# Pairing a minibinder with the basic helix of ribosomal protein bS20

A helix crowded with arginine and lysine offers a binder many charges to pair with but little greasy surface to bury. Exposed salt bridges compete with water, while nonpolar packing must use a few hydrophobic residues and the carbon stems of the basic side chains. This is the problem posed by the bacterial small ribosomal subunit protein bS20, faced here by two helices of an 89-residue minibinder.

Target sequence: MAHSLSAQKRVRQNAKARLRNRARKSMVKTQVKRFEQMLASGDLNAAQEQLRLLTKKLDKVASTSTMHKNTASRMKSRLTRRLNALREKVS

Starting binder: GEEERLESLEKEERELLGWMKVWAREFVETMGELGALMKKFKEKAKEGMSEEERRKLKSQIKSTASDAGEYLSNYKELAALLEQVREEM

Computed backbone of the complex, before any changes:
């Protein structure tokens, strides 16, 4: 058993933060998966709306310590290029 | 003091319950996805599917089941932390 309540709280806070960060990453993963499905279906309008929602989520996650801003920026750029490729294909 | 300690523990409890709900939702949604994939596998098997299609669907089912297990494990870890918090109250 932990020797002090302060030590127990610190261990608990660390585990909680780790699991919170996992959840935030999982939510981003889910949104990326949905966006990729909409790209594969060729539905430009759905993909555009999904990218808007995903961008909002990435910005929120990057505002926490869960994800570095540079990582979020690279993801946004990559996903936007994929949307633009679909847009060119259907125009 | 004691009042401040209890308020801190109550805040932790609310936060843990909130994140447990997040993982529970992820689990339920993933189980739903798994069910849909299994139904699709059965339907495609009746139609006769290529070995490539069979391999892809089996891989998706395995990956989705693995995700569900991970999400349940994360929920259980939070439940154990909640138990600790409640023991201190």
């Amino acid at each position: 058993m932990a020797h002090s309540l302060s030590a127990q709280k610190r261990v608990r806070q660390n585990a909680k933060a780790r699991l919170r960060n996992r959840a935030r990453k999982s939510m981003v993963k889910t949104q990326v998966k949905r966006f990729e499905q909409m790209l594969a279906s060729g539905d430009l309008n759905a993909a555009q709306e999904q990218l808007r929602l995903l961008t909002k989520k990435l910005d929120k996650v990057a505002s926490t310590s869960t994800m570095h801003k540079n990582t979020a920026s690279r993801m946004k750029s990559r996903l936007t290029r994929r949307l633009n490729a679909l847009r060119e294909k259907v125009s | 003091g004691e009042e401040e300690r209890l308020e801190s523990l109550e805040k932790e409890e609310r936060e843990l319950l909130g994140w447990m709900k997040v993982w529970a939702r992820e689990f339920v949604e993933t189980m739903g996805e798994l069910g849909a994939l299994m139904k699709k596998f059965k339907e495609k098997a009746k139609e006769g599917m290529s070995e490539e299609e069979r391999r892809k669907l089996k891989s998706q089912i395995k990956s989705t089941a693995s995700d569900a297990g991970e999400y349940l494990s994360n929920y259980k870890e939070l439940a154990a932390l909640l138990e600790q918090v409640r023991e201190e109250m």

All structures and binding effects are computed predictions, not measurements. Each design edits the template, meaning the best binder so far, and edited positions always belong to the binder.

## Charge pairs and packing along both helices

The first design combines E29→A and N74→E. Binder E29 forms a salt bridge with target R34, while N74 rests against target L19 and hydrogen-bonds to R22. With both edits in place, the binder is predicted to fall far short of the template. No reliable bound structure emerges, and neither edit can be blamed alone.

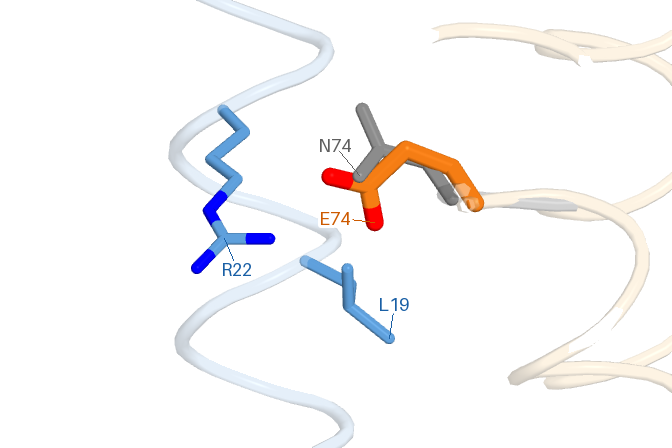
N74→E overlaid on the template's pose, with the old side chain gray, the new one orange, and target L19 and R22 blue. Only one of the repeated predictions is pictured each time, with dashes for its possible hydrogen bonds; the text follows the consensus of the predictions, so the two can differ.

L81→D replaces a leucine lying against target R12, A15 and K16. Predicted binding drops sharply. The model cannot place this binder with confidence, but the patch probably needs nonpolar contact with the alanine and the basic residues' stems, which a short, charged aspartate supplies poorly.

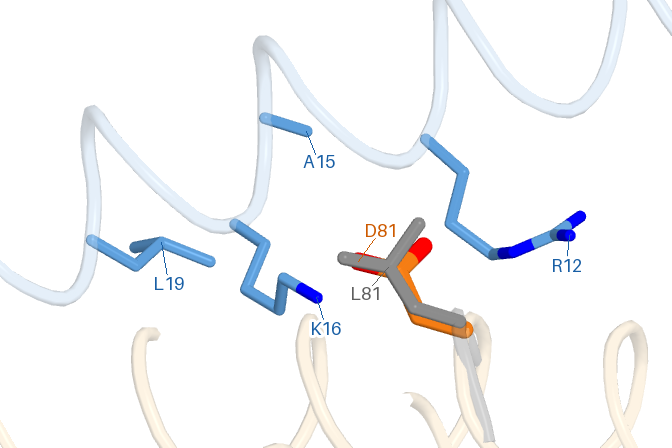
L81→D overlaid on the template's pose beside target R12, A15, K16 and L19.

E12→I and E15→R change two glutamates: the first pairs with target R12 and hydrogen-bonds to Q13, and the second pairs with target K16. What they produce is much weaker predicted binding. The bound arrangement is uncertain, though losing two acids and adding a positive charge plausibly suits this basic stretch badly.

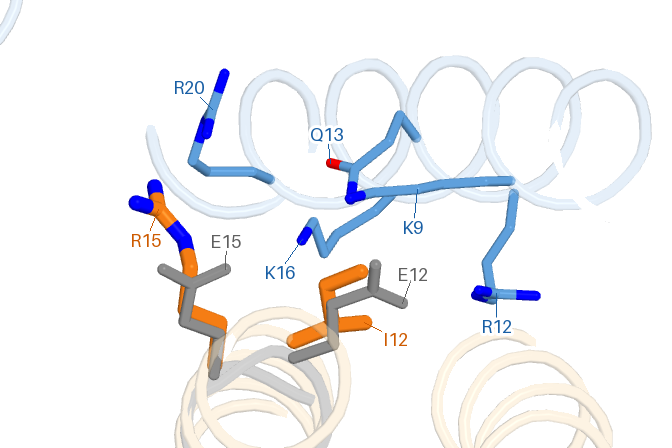
E12→I and E15→R overlaid on the template's pose near target R12, Q13 and K16.

E12→G alone removes the side chain that reaches target R12 and Q13. With glycine in place, the binder is expected to underperform the template by a wide margin. No dependable pose results. Position 12 thus matters in itself, perhaps through its polar contacts, although glycine may also loosen the helix.

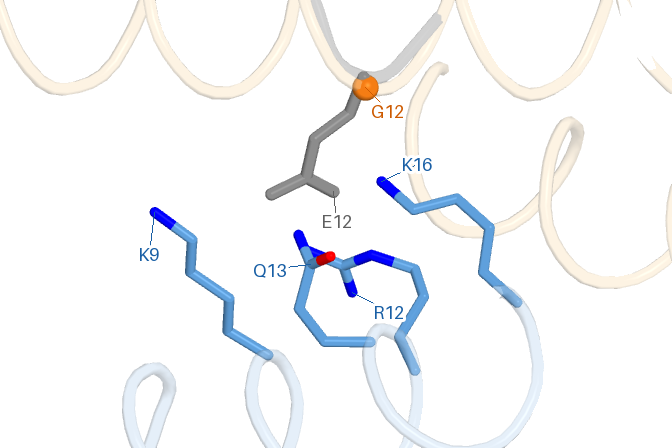
E12→G overlaid on the template's pose near target R12 and Q13.

## Facing the target from R20 to R34

E33→D shortens an acid paired with target K33, and K76→M changes a residue with no lasting target contact. Predicted binding rises, and both edits enter the template. D33 now pairs with target R34, while M76 still makes no steady contact. Binder E26 and Y71 gain packing on target M27 and S26 respectively, as binder W19 leaves M27 and L81 leaves target K16. The new register may fit better, but the two edits' shares are unknown.

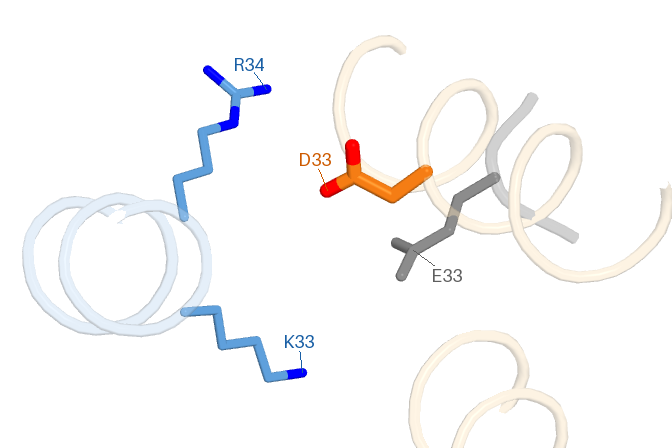
E33→D with target K33 and R34.

D67→I replaces an aspartate that bridges target K29 and K33. The result is far weaker computed binding, without a trustworthy pose. Isoleucine presumably leaves both lysines short of a countercharge.

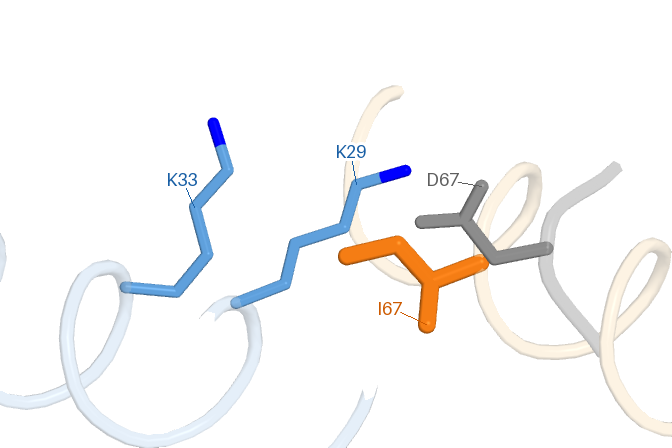
D67→I with target K29 and K33.

V22→L and E26→D alter two residues touching target M27; E26 also hydrogen-bonds to target S26 and T30. This binder is predicted to trail the template badly. L22 has no steady contact, and D26 only grazes S26 and M27. Aspartate keeps the charge but may lack the reach.

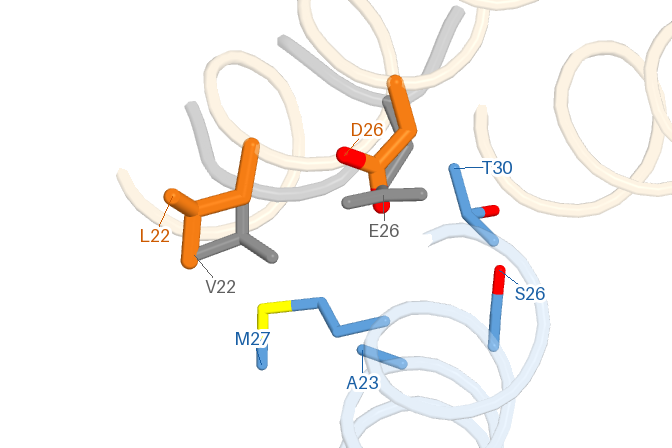
E26→D and V22→L with target S26, M27 and T30.

W19→E replaces a ring spread over target R20, A23 and R24, while D33→W replaces a partner of target R34. Modelled binding drops steeply. Yet E19 forms a salt bridge with R20, and W33 lies against target R34, Q37 and M38, hydrogen-bonding to Q37. These gains apparently cannot repay the lost aromatic packing, the lost R34 pairing and the hydrogen bonds that binder W23 and E26 give up.

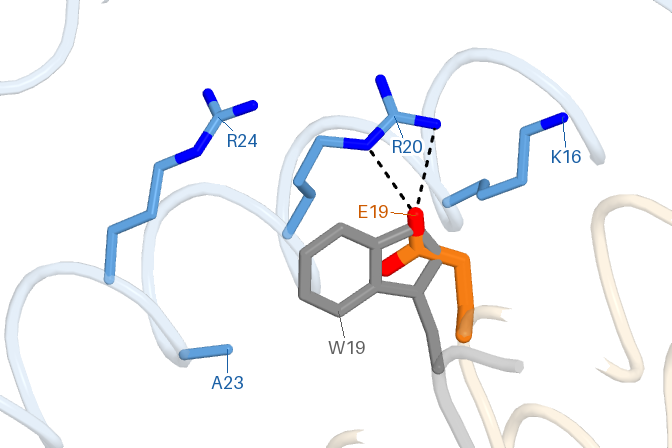
W19→E with target K16, R20, A23 and R24.

## The patch around target R12 and the middle of the helix

L81→Q changes the leucine against target R12 and A15, and E88→W changes an acid that touches target L5 and pairs with R12. Together they produce much weaker predicted binding, and the pose is unresolved. As with aspartate, a polar residue at 81 may be the trouble, though the tryptophan could contribute.

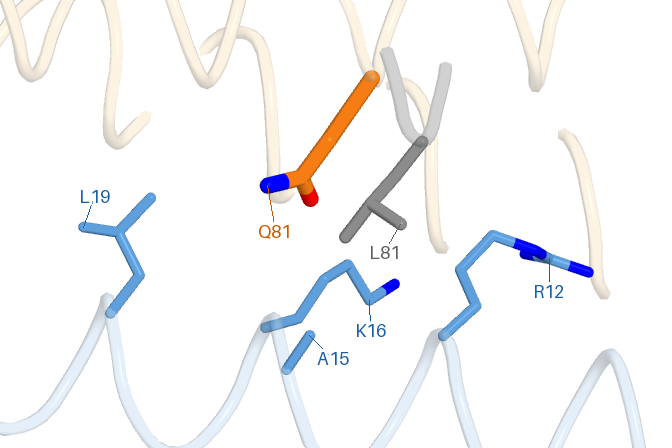
L81→Q with target R12, A15, K16 and L19.

E12→Y and V22→H replace the glutamate meeting target K9, R12 and Q13 and the valine against target M27. With these in place, the binder is predicted to do far worse than the template. It finds no convincing placement, consistent with the earlier losses of E12.

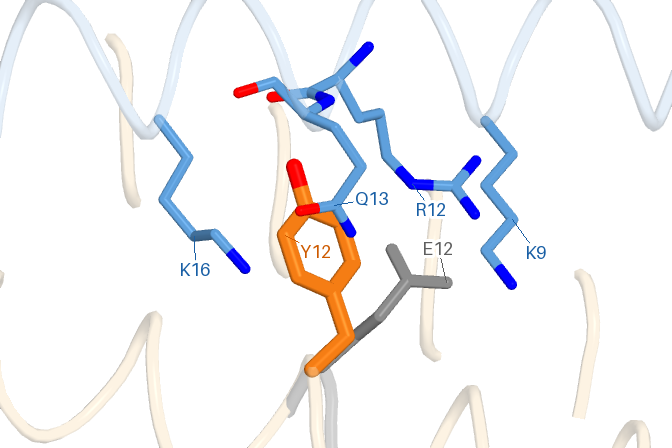
E12→Y overlaid on the template's pose near target K9, R12 and Q13.

E26→Y and E29→L exchange the acids that bond to target S26 and T30 and to target R34, respectively. Expected binding drops. Y26 settles against target A23 and M27 and hydrogen-bonds to the A23 backbone, but L29 scarcely reaches R34. The new packing seems a poor trade for the old polar contacts.

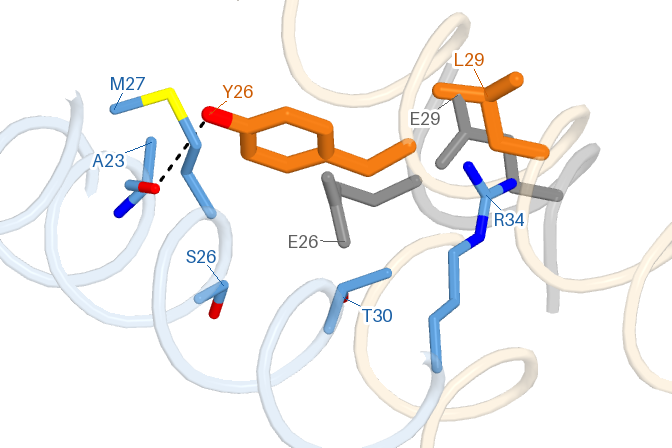
E26→Y and E29→L with target A23, S26, M27, T30 and R34.

W19→F shrinks the ring over target R20, A23 and R24, and E88→Y replaces the acid beside target L5 and R12. The result is essentially unaltered predicted binding, so the template stays. F19 shifts onto target K16, L19 and R20, while Y88 touches L5 and hydrogen-bonds to target Q8. Both positions may accept these rings, or a gain may offset a loss.

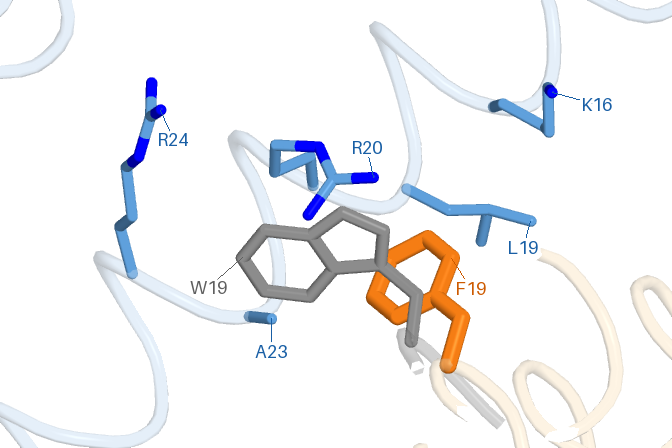
W19→F with target K16, L19, R20, A23 and R24.

E12→Y returns with W19→Y, changing the contacts with target K9, R12 and Q13 and with target R20, A23 and R24. This binder falls well below the template in the prediction, with no reliable pose. Since phenylalanine appears tolerable at 19, losing E12 is the likelier cause.

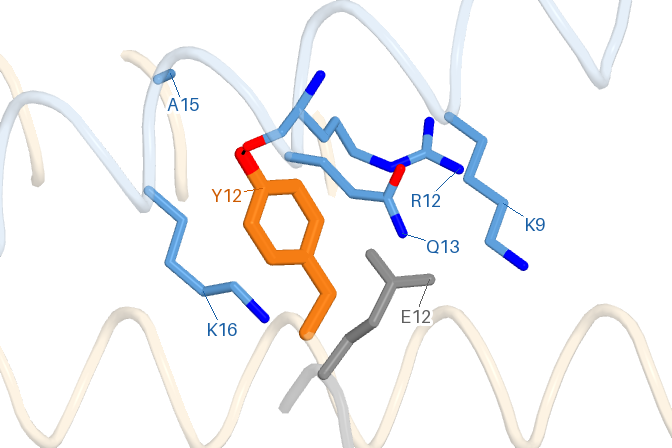
E12→Y with target K9, R12, Q13 and K16.

E77→V and L78→Y alter two residues against target L19; E77 also pairs with target R18. Computed binding drops heavily, and the binder's position is uncertain. A lost salt bridge or crowding by tyrosine could be responsible.

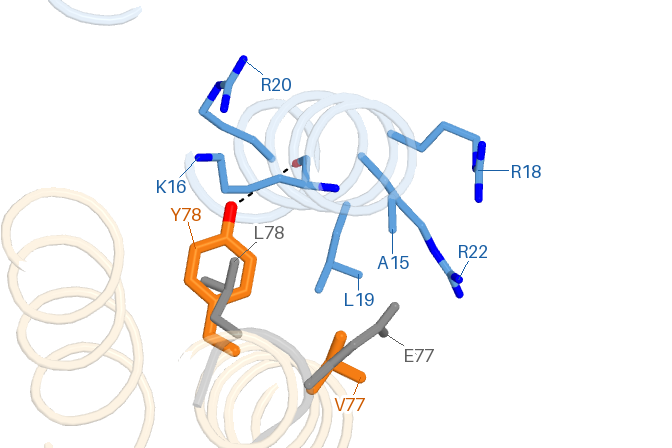
E77→V and L78→Y with target R18, L19 and R22.

## The ends of the interface and the flank at target S26

E29→R reverses the charge of a residue paired with target R34. What it produces is weaker predicted binding. R29 merely brushes target T30, and binder D33 also loses its bridge to R34, suggesting that the reversal upsets the local charge pairing.

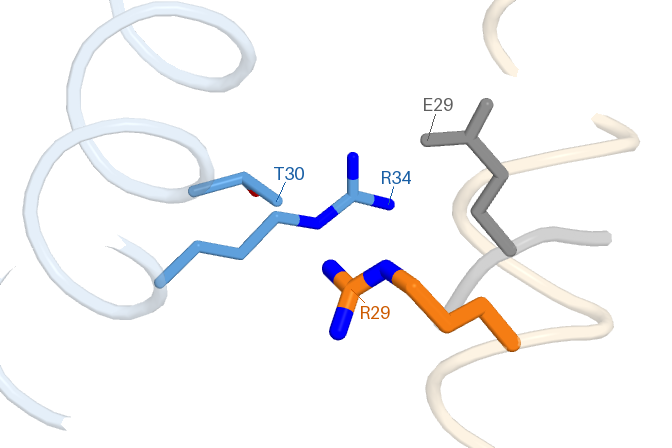
E29→R with target T30 and R34.

L16→A and Q84→N shorten side chains resting on target K16 and R12, respectively. With both in place, the binder is expected to underperform the template. A16 keeps no steady contact and N84 hardly meets R12, so reduced packing is the likely cost.

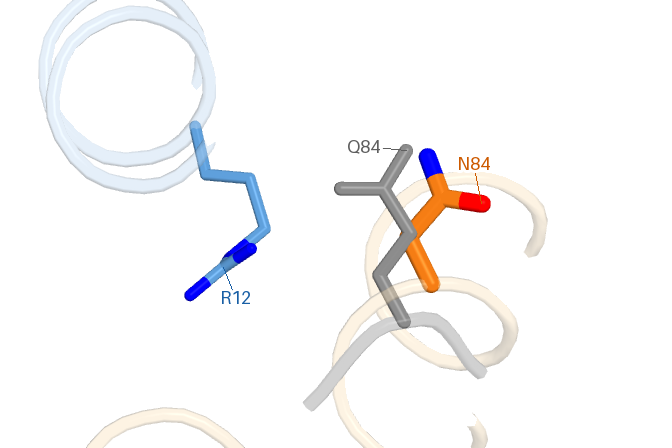
Q84→N with target R12.

T30→V changes a residue without steady target contact, and E88→K reverses the charge that meets target L5 and R12. Predicted binding rises, and both edits join the template. K88 hydrogen-bonds to target Q8 and lies against R12 despite their like charges, while V30 gains no lasting contact. Binder E77 gains a bridge to target R22, but the contacts do not clearly explain the improvement or assign it to either edit.

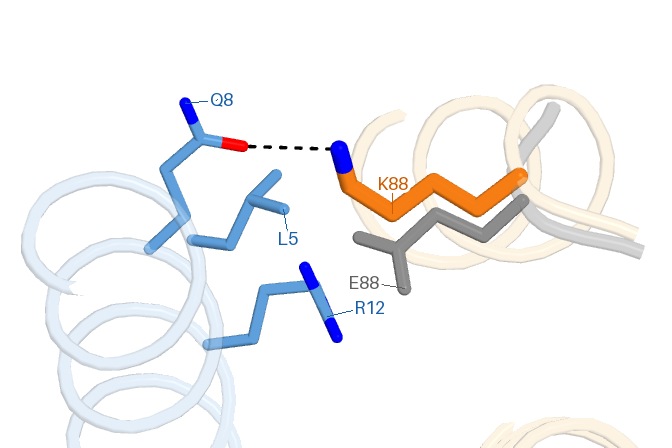
E88→K with target L5, Q8 and R12.

Y71→G removes a tyrosine that leans on target S26 and hydrogen-bonds to S26 and T30. The edit produces much tighter predicted binding and is kept. G71 makes no steady contact, but binder E26 now packs against target S26, and binder D67 against target K29. Removing the ring may let these acids seat more closely.

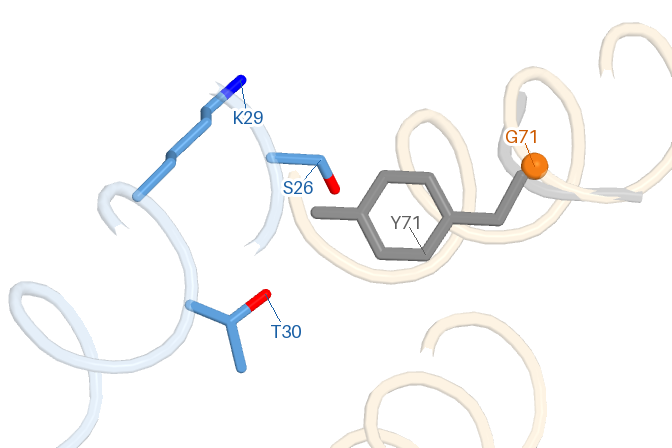
Y71→G with target S26, K29 and T30.

## The whole interface

The best design carries T30→V, E33→D, Y71→G, K76→M and E88→K, and is predicted to bind far better than the start.

Final sequence: GEEERLESLEKEERELLGWMKVWAREFVEVMGDLGALMKKFKEKAKEGMSEEERRKLKSQIKSTASDAGEGLSNYMELAALLEQVREKM

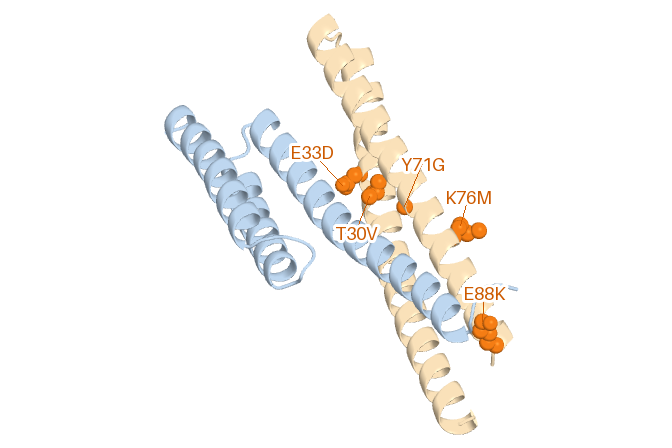
The final complex, with the target pale blue, the binder pale orange and side chains that differ from the start as orange spheres.

The predictions favor acids placed to meet particular target residues: binder E12 at R12 and Q13, E29 at R34, and D67 at K29 and K33. Single edits support each of these. Paired edits suggest keeping glutamate's reach at binder position 26 and acids at 15, 33 and 77.

Between the charges, they favor nonpolar cover for the target's side-chain stems and hydrophobic residues, most clearly from binder L81, and more tentatively from L16, L78 and an aromatic ring at 19. Binder W23 also lies in this strip but is never varied. Position 71 does better with glycine than with tyrosine, and 88 need not be acidic.

They disfavor stripping or reversing the paired acids and putting polar groups at 81. Even on so basic a target, an acid appears to help only where it reaches a charged tip or hydrogen-bond donor without displacing useful packing.